# Side-chain replacements in a minibinder for V-type ATP synthase subunit F

The target was V-type ATP synthase subunit F from Actinomycetota.

Target sequence: MTAPARAAVVGDATSVAGFRPLGFAVFPVERPADARALWERLAGGEFAVVFVTEPVYDAVAELVAGVADRPVPAVTVIPGVGSPGGVGEAKLSAAIERALGTKVLIREDA

Starting binder sequence: SPPTLVEVFRLYAERFGIPTSEKSDRLLREIEARLTPPKRREVARLSQRVARLIAGGASDEEVSDAMGDLLAALMQ

Predicted structure:
Amino acid sequence: MTAPARAAVVGDATSVAGFRPLGFAVFPVERPADARALWERLAGGEFAVVFVTEPVYDAVAELVAGVADRPVPAVTVIPGVGSPGGVGEAKLSAAIERALGTKVLIREDA
Amino acid sequence: SPPTLVEVFRLYAERFGIPTSEKSDRLLREIEARLTPPKRREVARLSQRVARLIAGGASDEEVSDAMGDLLAALMQ
């Protein structure tokens, strides 16, 4: 059986937007509990790993526990912008945007 | 020696089917270059742990937990 091909990140838009250029499937939510509506898809076998921000994890911990005995997905908690690990003006997303360069650098590359 | 961020993300991406590109590689190099010396040491240690777990055949859960620790360090 072929393993699922992708990794997902779920959390507030600011916390997770920077993961998109790294190739993650990004699922922004307005409120942590909105991740409940996504859960069937996240846990349905499409993703081998799902990263959830701390607020999302807190909101759906029982759903995460419900998949703990499955081979996929592996669910891993990361900080979000509102957690102690995400506090500050410079966030991973902001650092990624600066590192990506401007629209001038997006011109055709071979 | 510890792997670069590009190297560890390529290993992880290969295992979990994450698409990579030269643009993502350059992004990872820029992130790593901007780390303070103590953060660089922490990130290097965490990157090495991810790489060792992958090479040692660790479970998806163990590998992903280690990757989560690495990502958390980058997000601080």

All structures and binding effects described here were predicted by computation, and none was measured.

## Q76->M

The binder's C-terminal Q76, which grazed target G85, was replaced by methionine. For binding, the replacement was predicted to be detrimental. The mutant could not be placed reliably on the target, so the cause was unclear. The starting design remained the template, the best design so far, on which the next mutant was built.

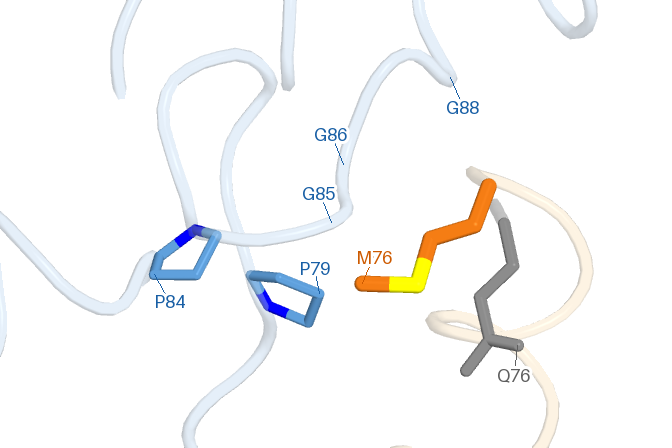
Q76->M near target P79, G85 and G86, with the old side chain gray, the new one orange and target residues blue. Each close-up shows one of several predicted models, with close polar atoms joined by dashes; some don't hold up in repeat predictions, and the text doesn't count them.

## S64->A

S64, in binder helix 4, rested against target V49. Relative to the template, S64->A lowered predicted affinity. No dependable pose emerged, but the loss suggested a role for the serine hydroxyl.

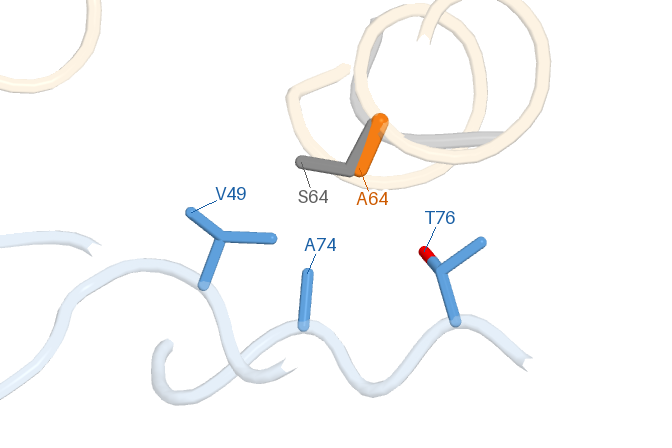
S64->A beside target V49, A74 and T76.

## K23->E

K23, in binder helix 2, lay against target L100. The K23->E mutant behaved in the model as a greatly improved binder and became the template. Glutamate only brushed L100, so contacts did not explain the gain. Removing a positive charge may have helped, since this stretch of the target carried K91 and R98.

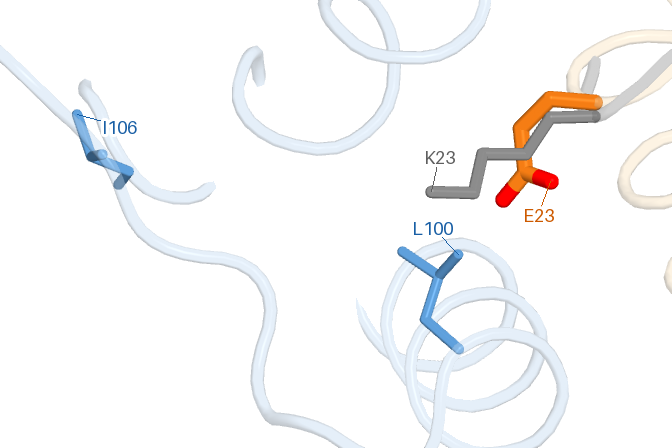
K23->E with target L100 and I106.

## L74->Y

L74, in binder helix 4, had no consistent target contact. When tyrosine was tried, modelled binding dropped sharply. The ring scarcely reached target L92, and neighboring binder M75 lost its packing against target I78 and P79. The extra bulk probably disturbed the seating of the helix end.

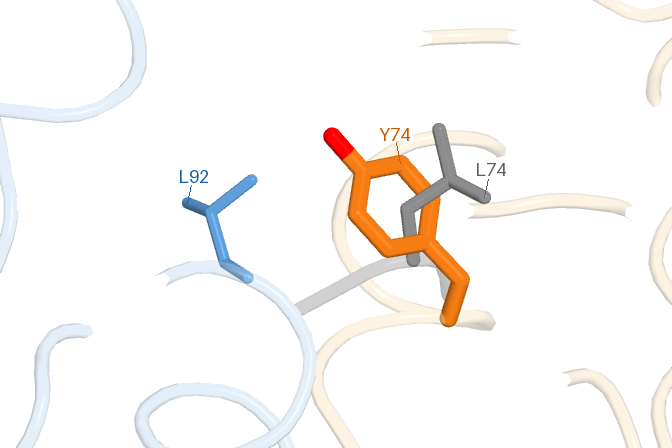
L74->Y near target L92.

## S59->P, D60->A, S64->A and G68->A

Binder loop residue S59 made no regular target contact. In helix 4, D60 grazed target A74, S64 met target V49, and G68 lightly touched target F51, T76 and I78. With proline at 59 and alanine at the other three, the binder was expected to bind far less tightly. No reliable complex formed. S64->A had been unfavorable alone, but the other replacements' shares could not be separated.

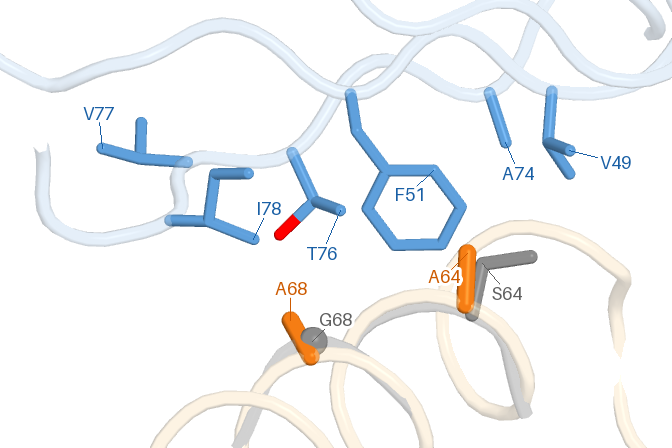
S64->A and G68->A facing target V49, F51, T76 and I78.

## G17->E

G17, in the loop after binder helix 1, skimmed target P4, A5 and R6. In silico, the G17->E mutant's affinity was on par with the template's, and it was not retained. Glutamate leaned on target R6, while binder R34 lost contact with target R98. Exposed charge pairs often yield little, because water competes for both partners.

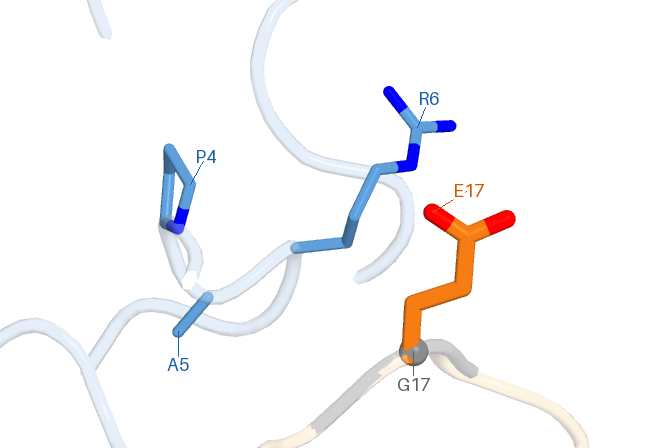
G17->E beside target P4, A5 and R6.

## D65->Y

D65, in binder helix 4, formed a hydrogen bond with target T76. Replacement by tyrosine was computed to be detrimental to binding. The ring hardly met T76, and several contacts elsewhere disappeared, including binder L27 with target I96 and binder M75 with target P79. A short hydrogen-bond acceptor apparently suited this strand better than a bulky ring.

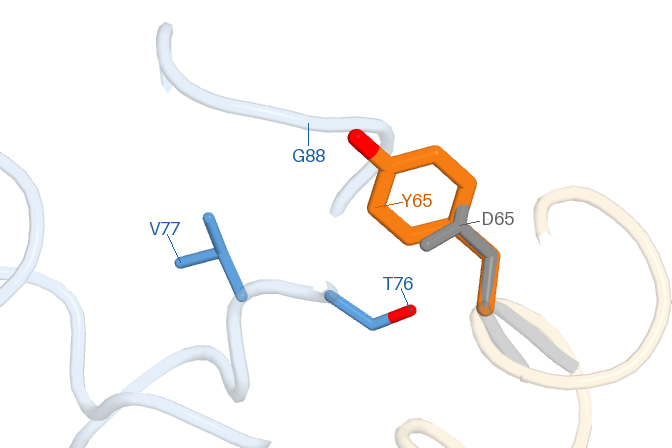
D65->Y near target T76, V77 and G88, with the old binder laid onto the new pose.

## F9->Y, P19->Y, E23->G and M75->Q

F9 in binder helix 1 contacted target L22 and F24, loop residue P19 met target G23, and E23 brushed target L100. M75 in helix 4 lay against target F19, I78, P79 and G88, with backbone hydrogen bonds to G88 and E89. Replacing all four lowered predicted affinity far below the template's. The pose was uncertain; added polarity at the hydrophobic positions 9 and 75 was a plausible cause, though neither was tested alone.

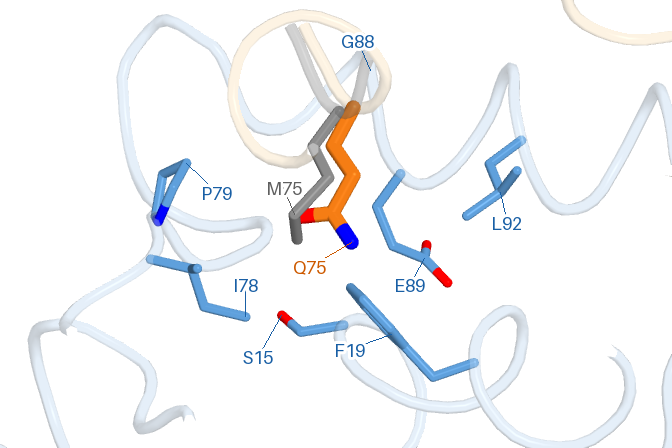
M75->Q among target F19, I78 and P79, with the mutant laid onto the earlier design's pose.

## L71->F

L71, in binder helix 4, sat against target F19 and F51. The L71->F mutant behaved computationally as an improved binder and became the template. Phenylalanine kept both partners and also reached target L22 and F24, although binder M75 lost target P79. The larger ring probably filled this aromatic-rich patch more completely.

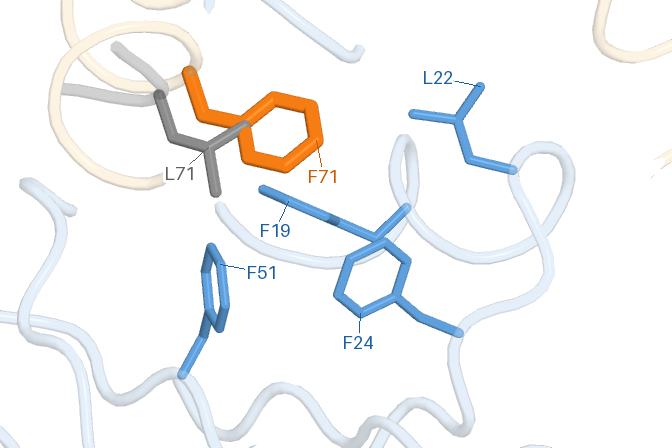
L71->F among target F19, L22, F24 and F51.

## F9->L, I31->L, F71->Q and Q76->Y

Binder F9 and F71 both contacted target L22 and F24, with F71 also meeting target F19 and F51. I31 in binder helix 2 touched target L92 and A95, and binder Q76 made a backbone hydrogen bond to target K91. When the four replacements were tried together, modelled binding fell steeply. No trustworthy pose remained. Polar glutamine in the aromatic patch was a likely contributor, but its effect was not isolated.

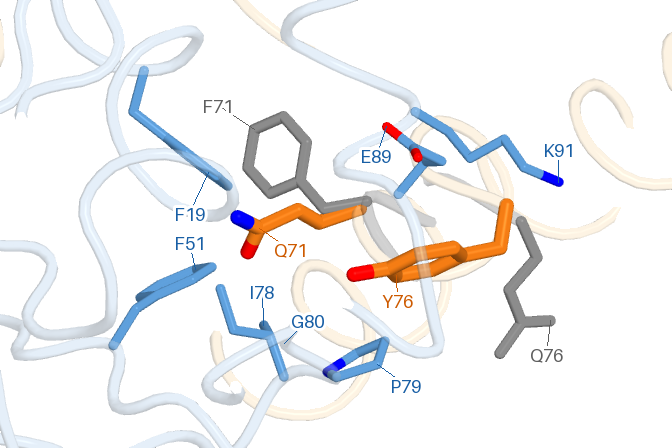
F71->Q and Q76->Y near target F19, F51, P79 and K91, with the mutant laid onto the earlier design's pose.

## E61->Q

E61, early in binder helix 4, just reached target A74. With E61->Q, the binder was expected to bind more tightly, and this mutant became the template. Glutamine packed against A74 and hydrogen-bonded to the backbone of target V75. Binder S64 gained a hydrogen bond to target T76, while binder Y12 lost its packing with target F51. Unlike a carboxylate, an amide can donate a hydrogen bond, which probably suited the strand backbone.

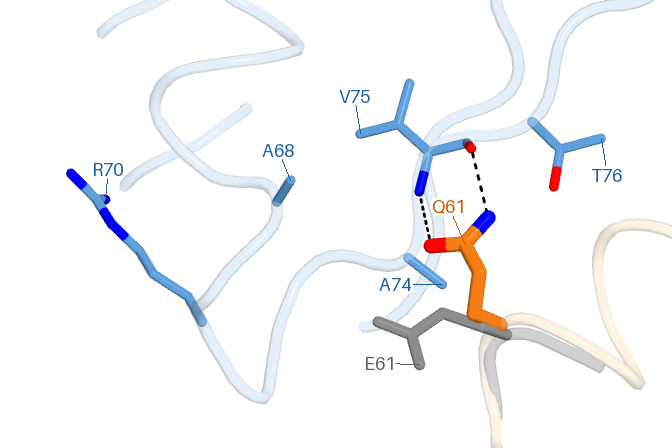
E61->Q beside target A74, V75 and T76.

## L74->R

In this template, binder L74 lightly touched target K91 and L92. In silico, affinity declined when arginine replaced it. Arginine only grazed target L22, and binder L27 lost contact with target L100. Together with the tyrosine result, this suggested that leucine helped position the binder's helices despite having little direct contact.

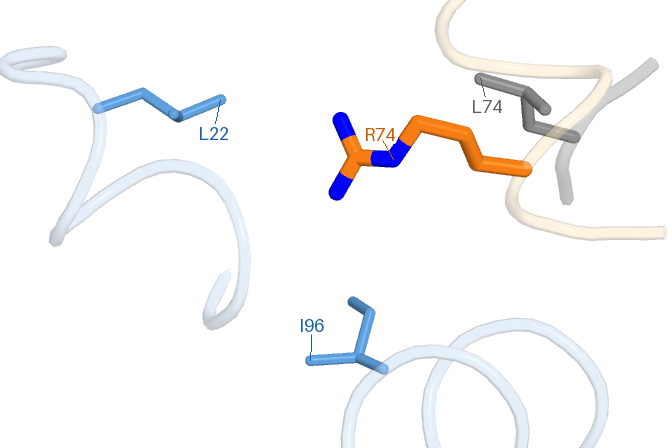
L74->R with target L22 and I96.

## Q76->F

Binder Q76 now skimmed target P79, G85 and E89. As far as predicted binding went, Q76->F was neutral, and glutamine was kept. The ring spread over target S15, I78, P79, G80, V81 and G86, while binder L27 lost target L100. The added contacts brought no evident gain, perhaps because immobilizing a chain end carries a cost.

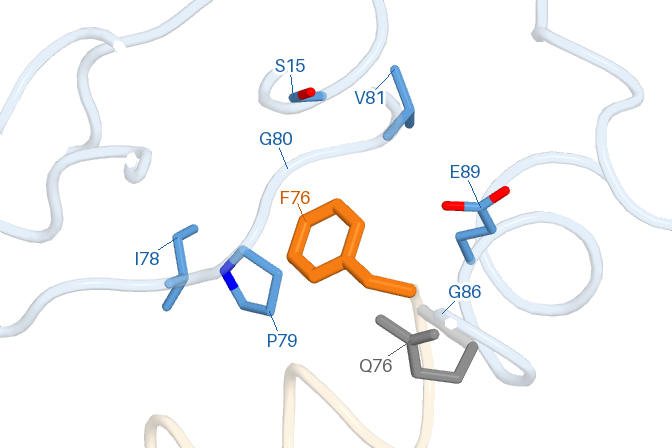
Q76->F among target S15, I78, P79 and V81.

## I18->V

Binder loop residue I18 rested on target A7, G23 and F24. Against the template, I18->V reduced computed affinity. Valine retained only G23. Binder Y12 regained target F51 and binder G17 formed a backbone hydrogen bond with target R6, but these apparently did not compensate for the shorter hydrophobic reach.

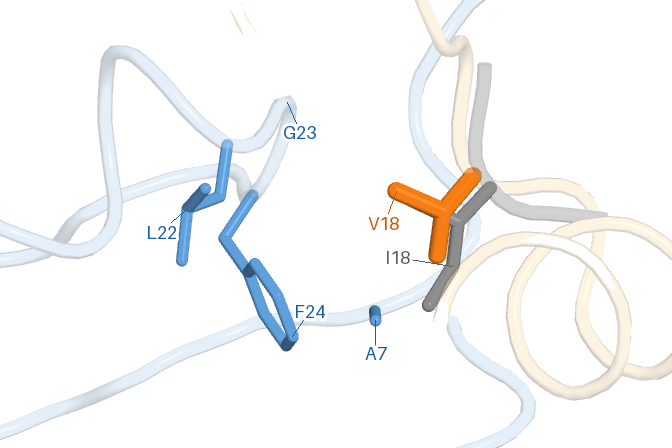
I18->V near target A7, G23 and F24.

## Y12->W, P19->A, E23->S and S64->N

Y12 in binder helix 1 brushed target V49 and F51, P19 met target G23, and E23 grazed target L100. Binder S64 touched target V49 and hydrogen-bonded to target T76. The combined mutant behaved as an improved binder in the model, and all four replacements entered the template.

Tryptophan packed against target F24, V49 and F51. Asparagine kept the T76 bond while contacting target V49, F51 and A74. Alanine met target P4, and serine had no regular partner. Elsewhere, binder F16 gained target A48, binder L27 gained target L22, binder I18 exchanged target G23 and F24 for R6, and binder Q61 lost target A74. Fuller coverage of the target's strands may have explained the gain, but no single replacement could be credited.

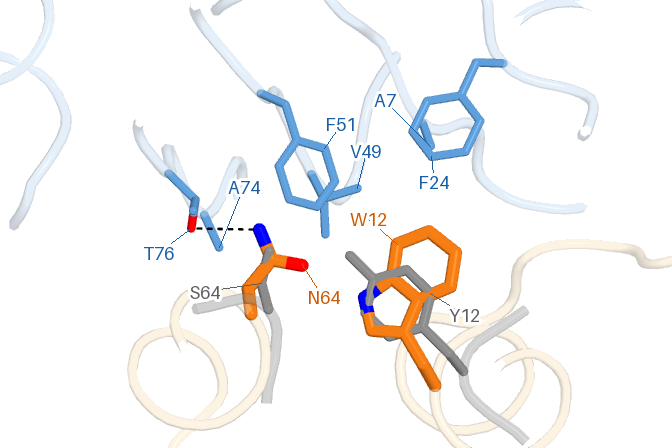
S64->N and Y12->W against target F24, V49, F51, A74 and T76.

## I18->V, S24->M, D60->F and Q61->F

Binder I18 contacted target R6 and A7, and S24 in helix 2 met target L22. In helix 4, D60 skimmed target P71 and A74, and Q61 bonded to the backbone of target V75. When all four were replaced, binding dropped greatly according to the model. No reliable pose was found. Valine had already been unfavorable at 18, and phenylalanine could not reproduce the glutamine's hydrogen bond, but individual effects remained unresolved.

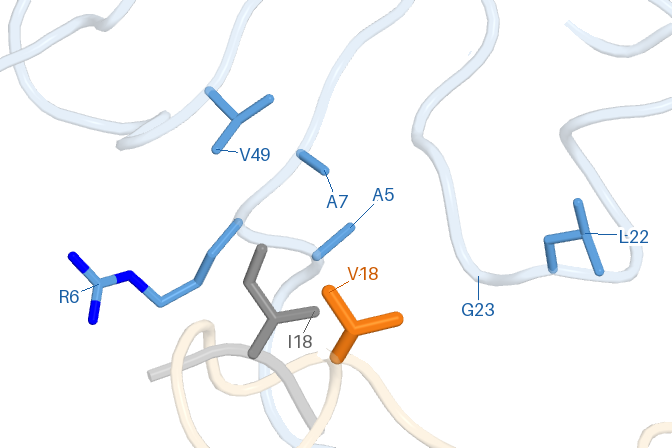
I18->V near target A5, R6 and A7.

## L27->F

L27, in binder helix 2, lay against target P21, L22 and I96. With L27->F, the binder was expected to bind about as tightly as the template, so leucine stayed. The ring kept P21 and L22 but not I96; binder F71 gained target L22, and binder R34 lost target R98. These changes may have roughly cancelled.

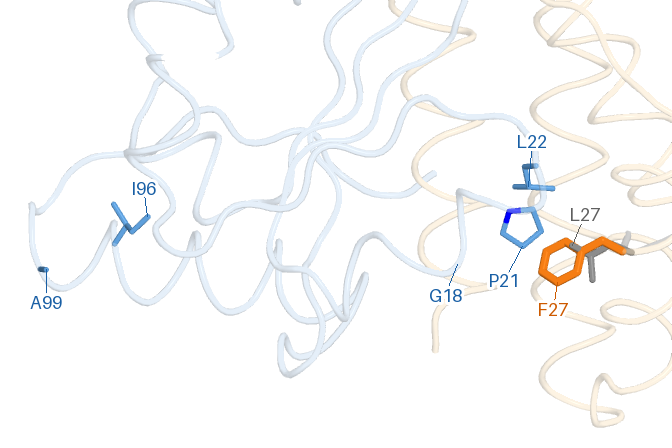
L27->F beside target P21, L22 and I96.

## The resulting design and the target's preferences

The best design overall carried Y12->W, P19->A, K23->S (by way of glutamate), E61->Q, S64->N and L71->F. It had a confidently modelled interface and was predicted to bind far better than the starting design.

Final binder sequence: SPPTLVEVFRLWAERFGIATSESSDRLLREIEARLTPPKRREVARLSQRVARLIAGGASDQEVNDAMGDLFAALMQ

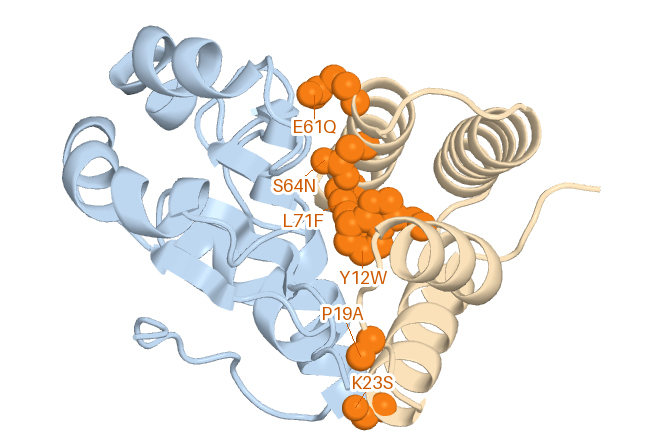
The whole final complex, with the target pale blue, the binder pale orange and side chains that differ from the start as orange spheres.

The predictions favored a hydrophobic center, with binder F9, W12, F16 and F71 covering the target surface formed by F19, F24, V49 and F51. Of these, only F71 had its benefit shown by a single replacement. Around this center, binder L27 and L28 covered target L22, binder M75 met target F19 and I78, and isoleucine was preferred to valine at binder position 18. Along the target strand from A74 to T76, the predictions favored hydrogen-bonding side chains: binder Q61, D65 and, as part of a group, N64.

They disfavored lysine at binder position 23, alanine at 64, tyrosine at 65, tyrosine or arginine at 74, and methionine at 76, along with combinations that put glutamine at 71 or 75. Larger or better-packed side chains at positions 17, 27 and 76 brought no predicted advantage.